Mutating an antibody Fv against a Pseudovibrio thioesterase

The starting design is an antibody Fv that meets its target, a thioesterase from Pseudovibrio, mostly through its heavy chain (HC), with a small contribution from the light chain (LC). All structures and binding outcomes here come from computation, not experiment.

Target: MFSKSVVSLRVLPSDIDMNIHLTNSRYLAMMDFGRVDHMSRTKLGKAIFRNKWTPLANHATVRFRRELPFMEPFKLESEIVYWTEEAAVMEQRFIFTRGQKKGIVAATGLVRVSMYDRAQKAFVPTTTVLQETDTPVRELKLQPHIEAFLKEEKAIQAYERKSAGIAPVDSLEIPAAENDQSKADNRKHG

Starting design: VH: QVQLVQSGAEVKKPGASVKVSCKASGYNFRYNALHWVRQAPGQGLEWMGTIKPLSGRTNYAQKFQGRVSMTRDTSTSTVYMELSSLRYEDTAVYYCARNGLRKLKGGALIRLLQFAYWGQGTLVTVSS VL: QSVLTQPASVSGSPGQSITISCTGTSSDVEIIEYVSWYQQHPGKAPKLMIYEVSKRPSGVSSRFSGSKSGNTASLTISGLQAEDEADYYCFSSPSSTTYVFGGGTKLTVL

Predicted structure:
Amino acid sequence: MFSKSVVSLRVLPSDIDMNIHLTNSRYLAMMDFGRVDHMSRTKLGKAIFRNKWTPLANHATVRFRRELPFMEPFKLESEIVYWTEEAAVMEQRFIFTRGQKKGIVAATGLVRVSMYDRAQKAFVPTTTVLQETDTPVRELKLQPHIEAFLKEEKAIQAYERKSAGIAPVDSLEIPAAENDQSKADNRKHG
Amino acid sequence: QVQLVQSGAEVKKPGASVKVSCKASGYNFRYNALHWVRQAPGQGLEWMGTIKPLSGRTNYAQKFQGRVSMTRDTSTSTVYMELSSLRYEDTAVYYCARNGLRKLKGGALIRLLQFAYWGQGTLVTVSS
Amino acid sequence: QSVLTQPASVSGSPGQSITISCTGTSSDVEIIEYVSWYQQHPGKAPKLMIYEVSKRPSGVSSRFSGSKSGNTASLTISGLQAEDEADYYCFSSPSSTTYVFGGGTKLTVL
Repeated sequence: MFSKSVVSLRVLPSDIDMNIHLTNSRYLAMMDFGRVDHMSRTKLGKAIFRNKWTPLANHATVRFRRELPFMEPFKLESEIVYWTEEAAVMEQRFIFTRGQKKGIVAATGLVRVSMYDRAQKAFVPTTTVLQETDTPVRELKLQPHIEAFLKEEKAIQAYERKSAGIAPVDSLEIPAAENDQSKADNRKHG
Repeated sequence: QVQLVQSGAEVKKPGASVKVSCKASGYNFRYNALHWVRQAPGQGLEWMGTIKPLSGRTNYAQKFQGRVSMTRDTSTSTVYMELSSLRYEDTAVYYCARNGLRKLKGGALIRLLQFAYWGQGTLVTVSS
Repeated sequence: QSVLTQPASVSGSPGQSITISCTGTSSDVEIIEYVSWYQQHPGKAPKLMIYEVSKRPSGVSSRFSGSKSGNTASLTISGLQAEDEADYYCFSSPSSTTYVFGGGTKLTVL
């Protein structure tokens, strides 16, 4: 699950804007393809099919640093960098693969992905997704930019609910005894 | 509070089968795997297998492959372990157990490898 | 033979510190990174004392500590007390779907 997925791509005629570079909207489409590739290379694809899950990407950001010209070869890296009770955070990087720019990052994105269980009509907790895919327990580091991305999502959700007159949403249910154990551990290592 | 309550002691003859139950409460049963561990008299702990209640998928220790069957009933929050073709050496206390969870700073929830919650144990005696 | 090897027994006097070792195979250093320790008194279910090598659950005395060096994890009990007399098991996961206990160590308090 936490392995980096790499896809080799090229800027095609259908991908360009009037400036003969990869159009901003096409970054999102290529990122979708990169996430599908990641799922197909991991046990996640099998778990999705078996359990009738629907992956939902509900928040994406893309930061553009350098243009990808017409016919430019590049690689798209996709990697899970964090997760919360409700979702995983995937980082996706567009990287030049040849010439003087080789290895330079052209664009970086963060995408929030959750799993909807169609059979149970509920979102699947991420810890359960990891359990169903037999993913080894790993603690991922919460980097400041990922924390900011997650805070932005929560703020948007709260704003949208207030604007619609809907009560605030609570987090997924966690037994109190388990929370106490987690809090004690965090204090000692924190 | 997480609780795991097991069925009572059983006496079986060689060649028979036994089915031990473990009723869970205090947490979301569907979303949390349960494990079975046994301990023969005077011996160490031995992991037998795992069941994931959401999917019903199981993973068994190689030693028990073919003799053990783990099932669940989500309506009663109960898992079952059935051991067939019993031998004298299957005399043991059988425990159910569940992984611990730890909440990280950013709201992530990690399932710990270790078993933080244990049932009281069920003695199964195989004798003629 | 077990993937995790423990001494069969250790002993100490009240007030002393003792250490119980748990050694993995030389080729699997990762198994030691996630070692846990259980205490078991006769007739009772095991109790988790240490997880992830050195972390202590809520309600476990600070006299219990864990560490690792190379391919060996260690449980240290300081200020040994009569109630510490029990069997101690290390535990880890050789793969994402399998689990293993060490053979166990009987602690005797003299």

Numbering is sequential along each chain, and residues without an HC or LC prefix belong to the target. CDR-H1 and CDR-H2 sit against the helix bearing T128, Q131 and E132. CDR-H3 reaches Y82, W83, E85 and E139, while CDR-L3 touches D134 and P136. Each trial mutates the incumbent, the best design so far.

Trial 1. HC A108Q, HC L109I and LC S96T alter residues that respectively touch Y82 and W83, rest on T127, and contact P136 while hydrogen-bonding to the D134 backbone. This form is predicted to grip the target more tightly and becomes the incumbent. HC Q108 adds a hydrogen bond to the W83 backbone and HC I109 moves onto E85 and I174, though LC T96 and HC R57 lose hydrogen bonds to the target backbone. Glutamine's polar reach may help, but no mutation is isolated.

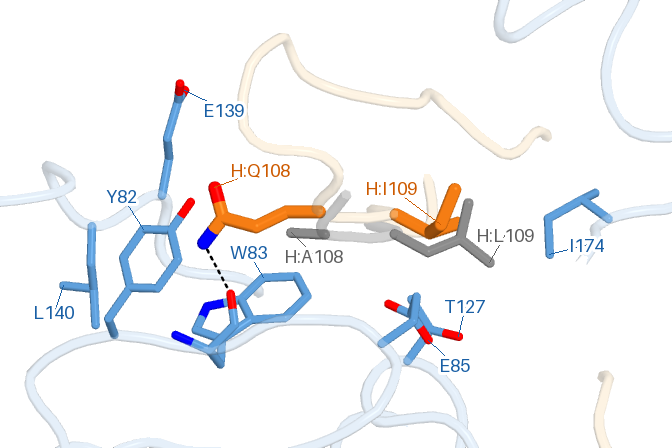
HC L109I and HC A108Q near Y82, W83, E85 and I174, with old side chains gray, new ones orange and target residues blue. In every panel, a dashed line is a polar contact in that particular model; the text counts only contacts that most of the models share.

Trial 2. HC R111I replaces a CDR-H3 arginine that lies against Q131 and hydrogen-bonds to it. Against the incumbent, predicted binding is a tie, so the mutation is not kept. Isoleucine contacts T127 and Q131, and hydrogen bonds rearrange elsewhere as the pose shifts. Nonpolar contact seems able to substitute for arginine's bond.

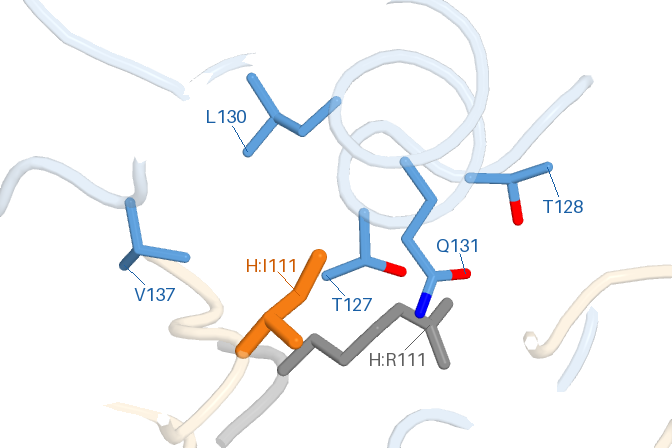
HC R111I beside T127 and Q131.

Trial 3. LC R56N changes a CDR-L2 residue with no consistent target contact. Computed affinity stays at the incumbent's level, and nothing is carried forward. Asparagine only grazes S182, suggesting a peripheral position.

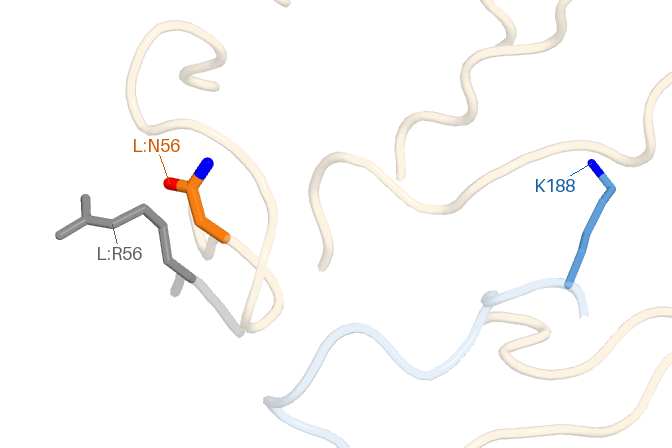
LC R56N with target K188.

Trial 4. HC R30K, HC S55D and HC L101S replace the hydrogen-bond partners of Q120 and E132 and a leucine resting on E178. The variant is predicted to hold the target far less tightly. No reliable pose emerges. Aspartate beside E132 could be repulsive, but the three effects cannot be separated.

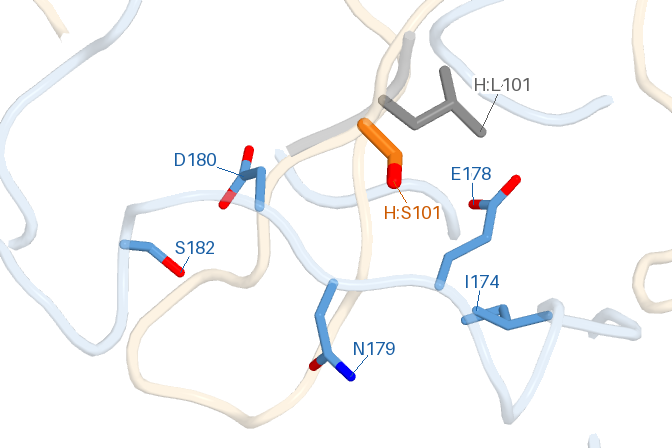
HC L101S near I174 and E178.

Trial 5. HC R30L, HC L104G and HC R111P remove hydrogen-bonding side chains at Q120 and Q131 and a leucine against E139. Modelled binding is a draw, and the incumbent stays. HC L30 still touches Q120, HC G104 only brushes E139, and HC P111 meets T127 and V137. CDR-H1 loses contacts with Q131 while HC I110 gains one with E139, so losses and gains may offset.

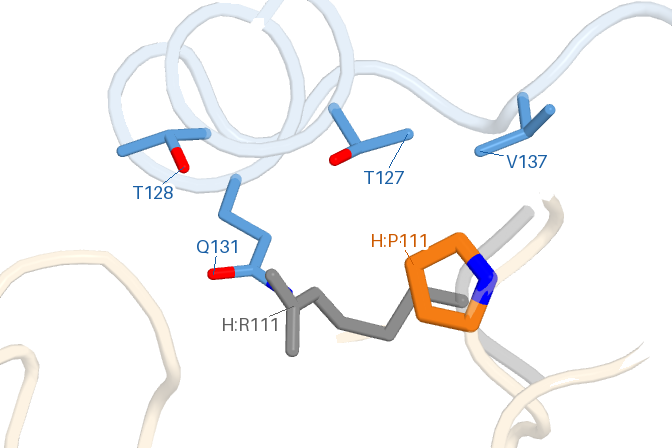
HC R111P near T127, Q131 and V137.

Trial 6. HC A33I, HC I109Y and LC P57Y enlarge an alanine against Q131, an isoleucine against E85 and I174, and a proline with no stable contact. Expected affinity falls far below the incumbent's. The complex has no dependable pose; crowding is plausible, though its source is unresolved.

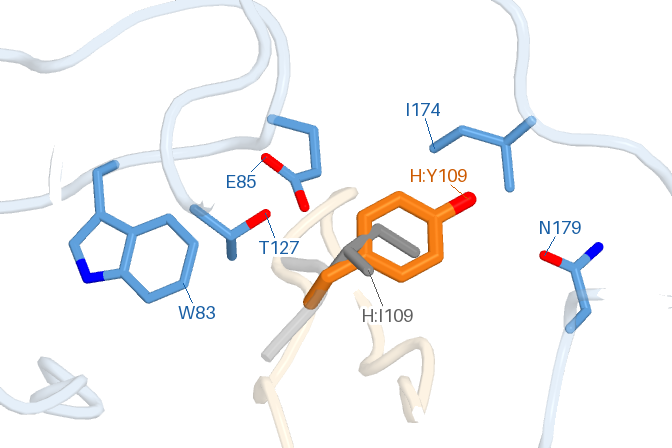
HC I109Y among W83, E85 and I174.

Trial 7. HC N28S changes a CDR-H1 residue without a regular partner, and HC L104P replaces the leucine on E139. This form is predicted to grip less tightly. HC S28 skims P175 and E178, and HC P104 still meets E139, but HC K52 and HC R111 lose their hydrogen bonds to Q131. Proline may reshape CDR-H3, although either mutation could cause the shift.

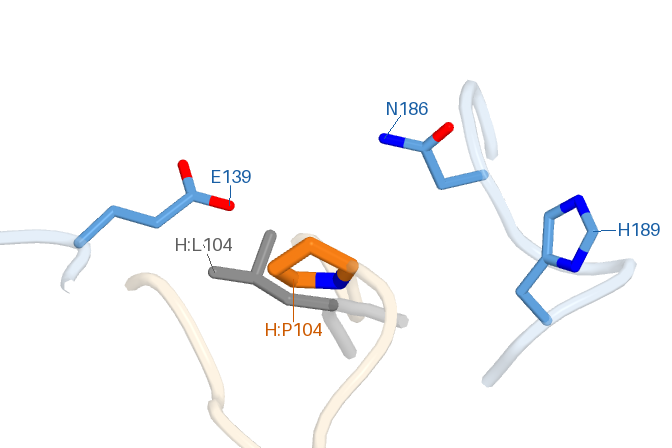
HC L104P near E139.

Trial 8. HC Y31W replaces a CDR-H1 tyrosine that lies on P125 and T128 and hydrogen-bonds through its backbone to T128 and Q131. The predicted advantage goes to the variant, which becomes the incumbent. Tryptophan keeps those contacts and adds Q120, A122 and V124, while HC L54 also reaches Q120. The larger ring probably covers more of this partly nonpolar patch.

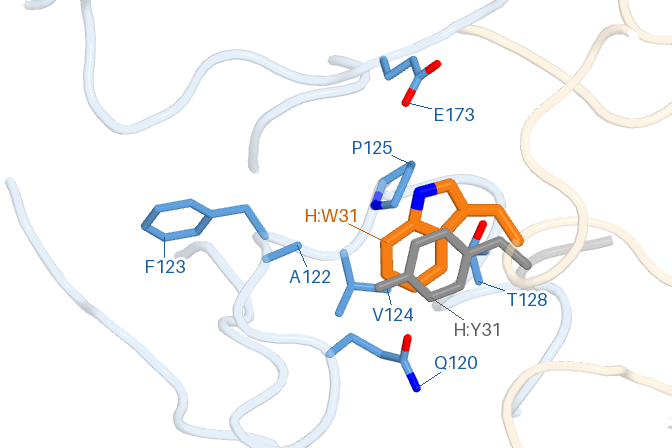
HC Y31W beside Q120, A122, V124, P125 and T128.

Trial 9. HC W31D puts aspartate in place of the ring spanning that patch. Relative to the incumbent, computed affinity drops sharply. The backbone hydrogen bonds and the contacts with P125 and T128 survive, but those with Q120, A122 and V124 vanish. A small, charged side chain appears a poor cover for this surface.

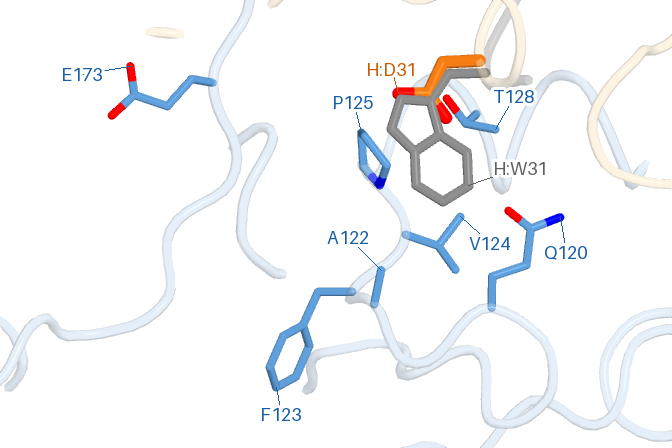
HC W31D beside Q120, A122, V124, P125 and T128.

Trial 10. HC A33V, HC S55P and HC L101M alter residues touching Q131, E132 and E178, respectively. The modelled grip is far weaker, and no credible pose is found. Proline removes the hydroxyl that bonds to E132 and constrains CDR-H2, one possible cause among several.

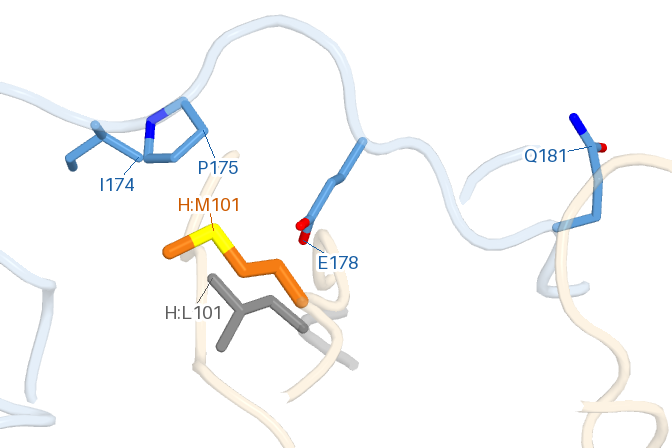
HC L101M near I174, P175 and E178.

Trial 11. HC W31D is paired with HC Q108P, replacing the ring over V124 and P125 and the glutamine bonded to the W83 backbone. Predicted binding favors the incumbent by a wide margin. The pose is now uncertain. HC W31D is already costly alone, and proline, lacking glutamine's side-chain amide, may compound the loss.

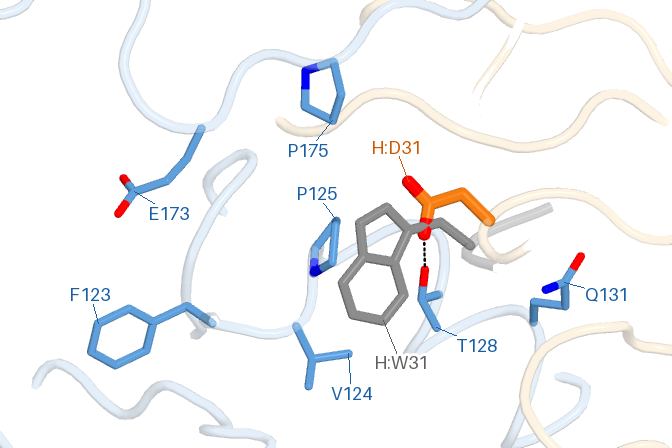
HC W31D near V124, P125 and T128.

Trial 12. HC W31E, HC R102D and LC P57D put acids in place of the same tryptophan, a CDR-H3 arginine now without steady contact, and a proline grazing S182 and A184. Expected affinity is much lower than the incumbent's, with no settled pose. Losing the ring probably contributes, and added negative charge may suit this acid-rich site poorly.

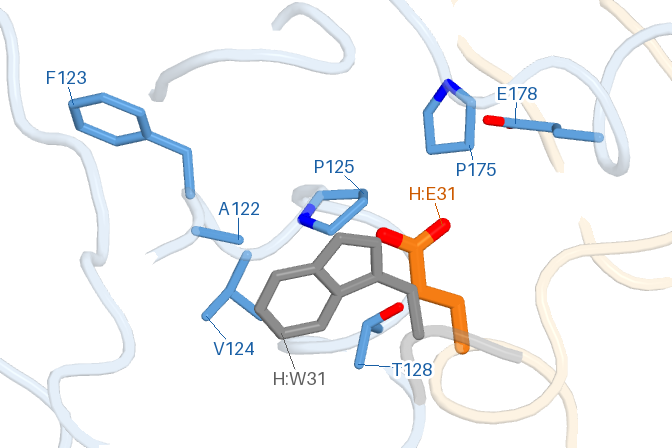
HC W31E near V124, P125, T128 and E178.

Trial 13. HC A116Y enlarges a CDR-H3 alanine that only brushes K183. The variant is predicted to grip about as tightly and is not kept. Tyrosine reaches Q181, but HC Q108 loses its hydrogen bond to W83 and HC I110 its contact there, perhaps cancelling any gain.

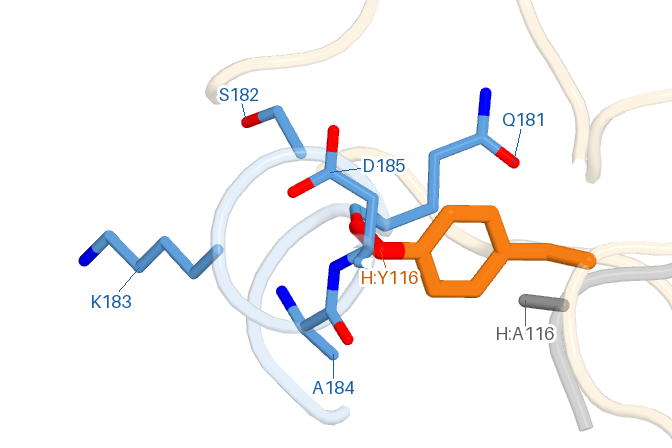
HC A116Y near Q181 and K183.

Trial 14. HC L54R and HC S55Y replace the CDR-H2 leucine against Q120 and E132 and the serine hydrogen-bonded to E132. In computed binding, the incumbent has a large advantage. The variant cannot be placed with confidence, possibly because this turn has little room for two bulky side chains.

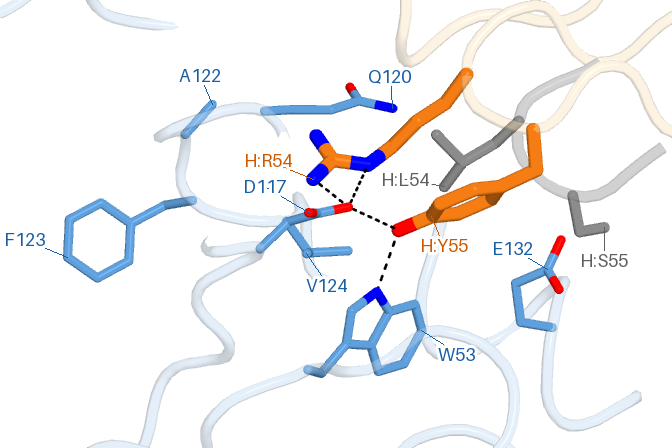
HC L54R and HC S55Y near W53, Q120 and E132.

Trial 15. HC A33K and HC R111I change two residues that contact Q131, the alanine bonding through its backbone and the arginine through its side chain. Predicted affinity rises, and the variant becomes the incumbent. HC K33 keeps alanine's contacts, HC I111 lies on T127 and Q131, and HC Q108 switches its hydrogen bond from the W83 backbone to that of L140. The contacts do not clearly explain the gain. HC R111I alone ties on an earlier background, which hints at a role for lysine without isolating it.

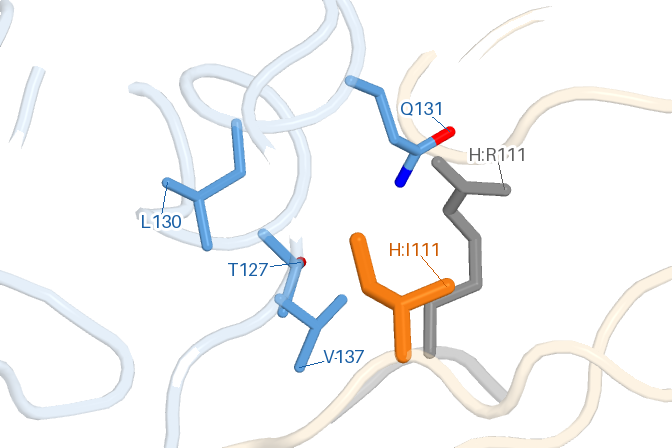
HC R111I beside T127, L130 and Q131.

Trial 16. HC R30L replaces the CDR-H1 arginine that touches and hydrogen-bonds to Q120. The modelled grip is about the same, so arginine stays. Leucine keeps the contact without the bond, suggesting that the bond adds little.

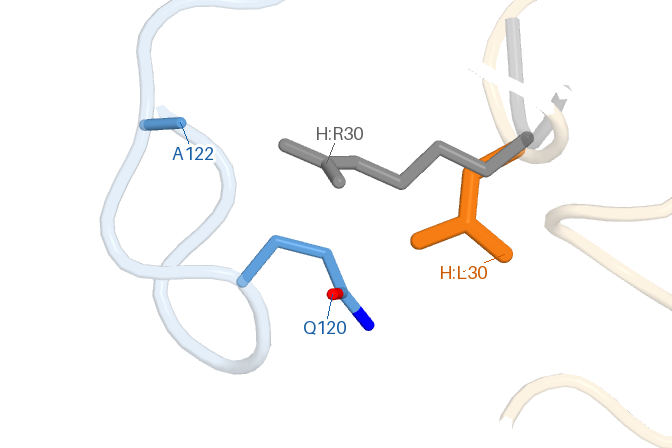
HC R30L near Q120 and A122.

The best design is that of trial 15, carrying HC Y31W, A33K, A108Q, L109I and R111I with LC S96T. It is predicted to bind far better than the start, with moderate confidence in the modelled interface.

Final design: VH: QVQLVQSGAEVKKPGASVKVSCKASGYNFRWNKLHWVRQAPGQGLEWMGTIKPLSGRTNYAQKFQGRVSMTRDTSTSTVYMELSSLRYEDTAVYYCARNGLRKLKGGQIIILLQFAYWGQGTLVTVSS VL: QSVLTQPASVSGSPGQSITISCTGTSSDVEIIEYVSWYQQHPGKAPKLMIYEVSKRPSGVSSRFSGSKSGNTASLTISGLQAEDEADYYCFSSPSTTTYVFGGGTKLTVL

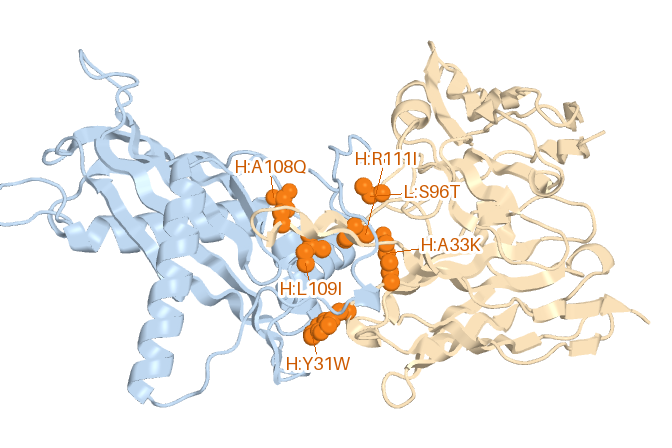
The final complex, with the target pale blue, the binder pale orange and side chains that differ from the start as orange spheres.

The predictions favor a binder that holds the T127–E132 helix and covers the neighboring V124–P125 patch. The clearest preference is a large aromatic at HC 31, with tryptophan ahead of tyrosine. Around the helix, the favored design keeps backbone hydrogen bonds from HC 31 and HC 33, HC K52 bonding to Q131 and pairing with D134, HC L54 against E132, and the small hydroxyl side chain of HC S55 bonding to it. Lysine at HC 33 with isoleucine at HC 111 is favored as a pair. Polar HC Q108 and nonpolar HC I109 suit the W83–E85 region, and LC T96 rests on P136, though these three are supported only as a group. HC 30 and LC 56 appear tolerant, and bulk at HC 116 brings no predicted gain.

The predictions argue most directly against an acid at HC 31. They also disfavor added negative charge elsewhere, replacing HC S55, and valine or isoleucine at HC 33, but those cautions rest on combined mutations.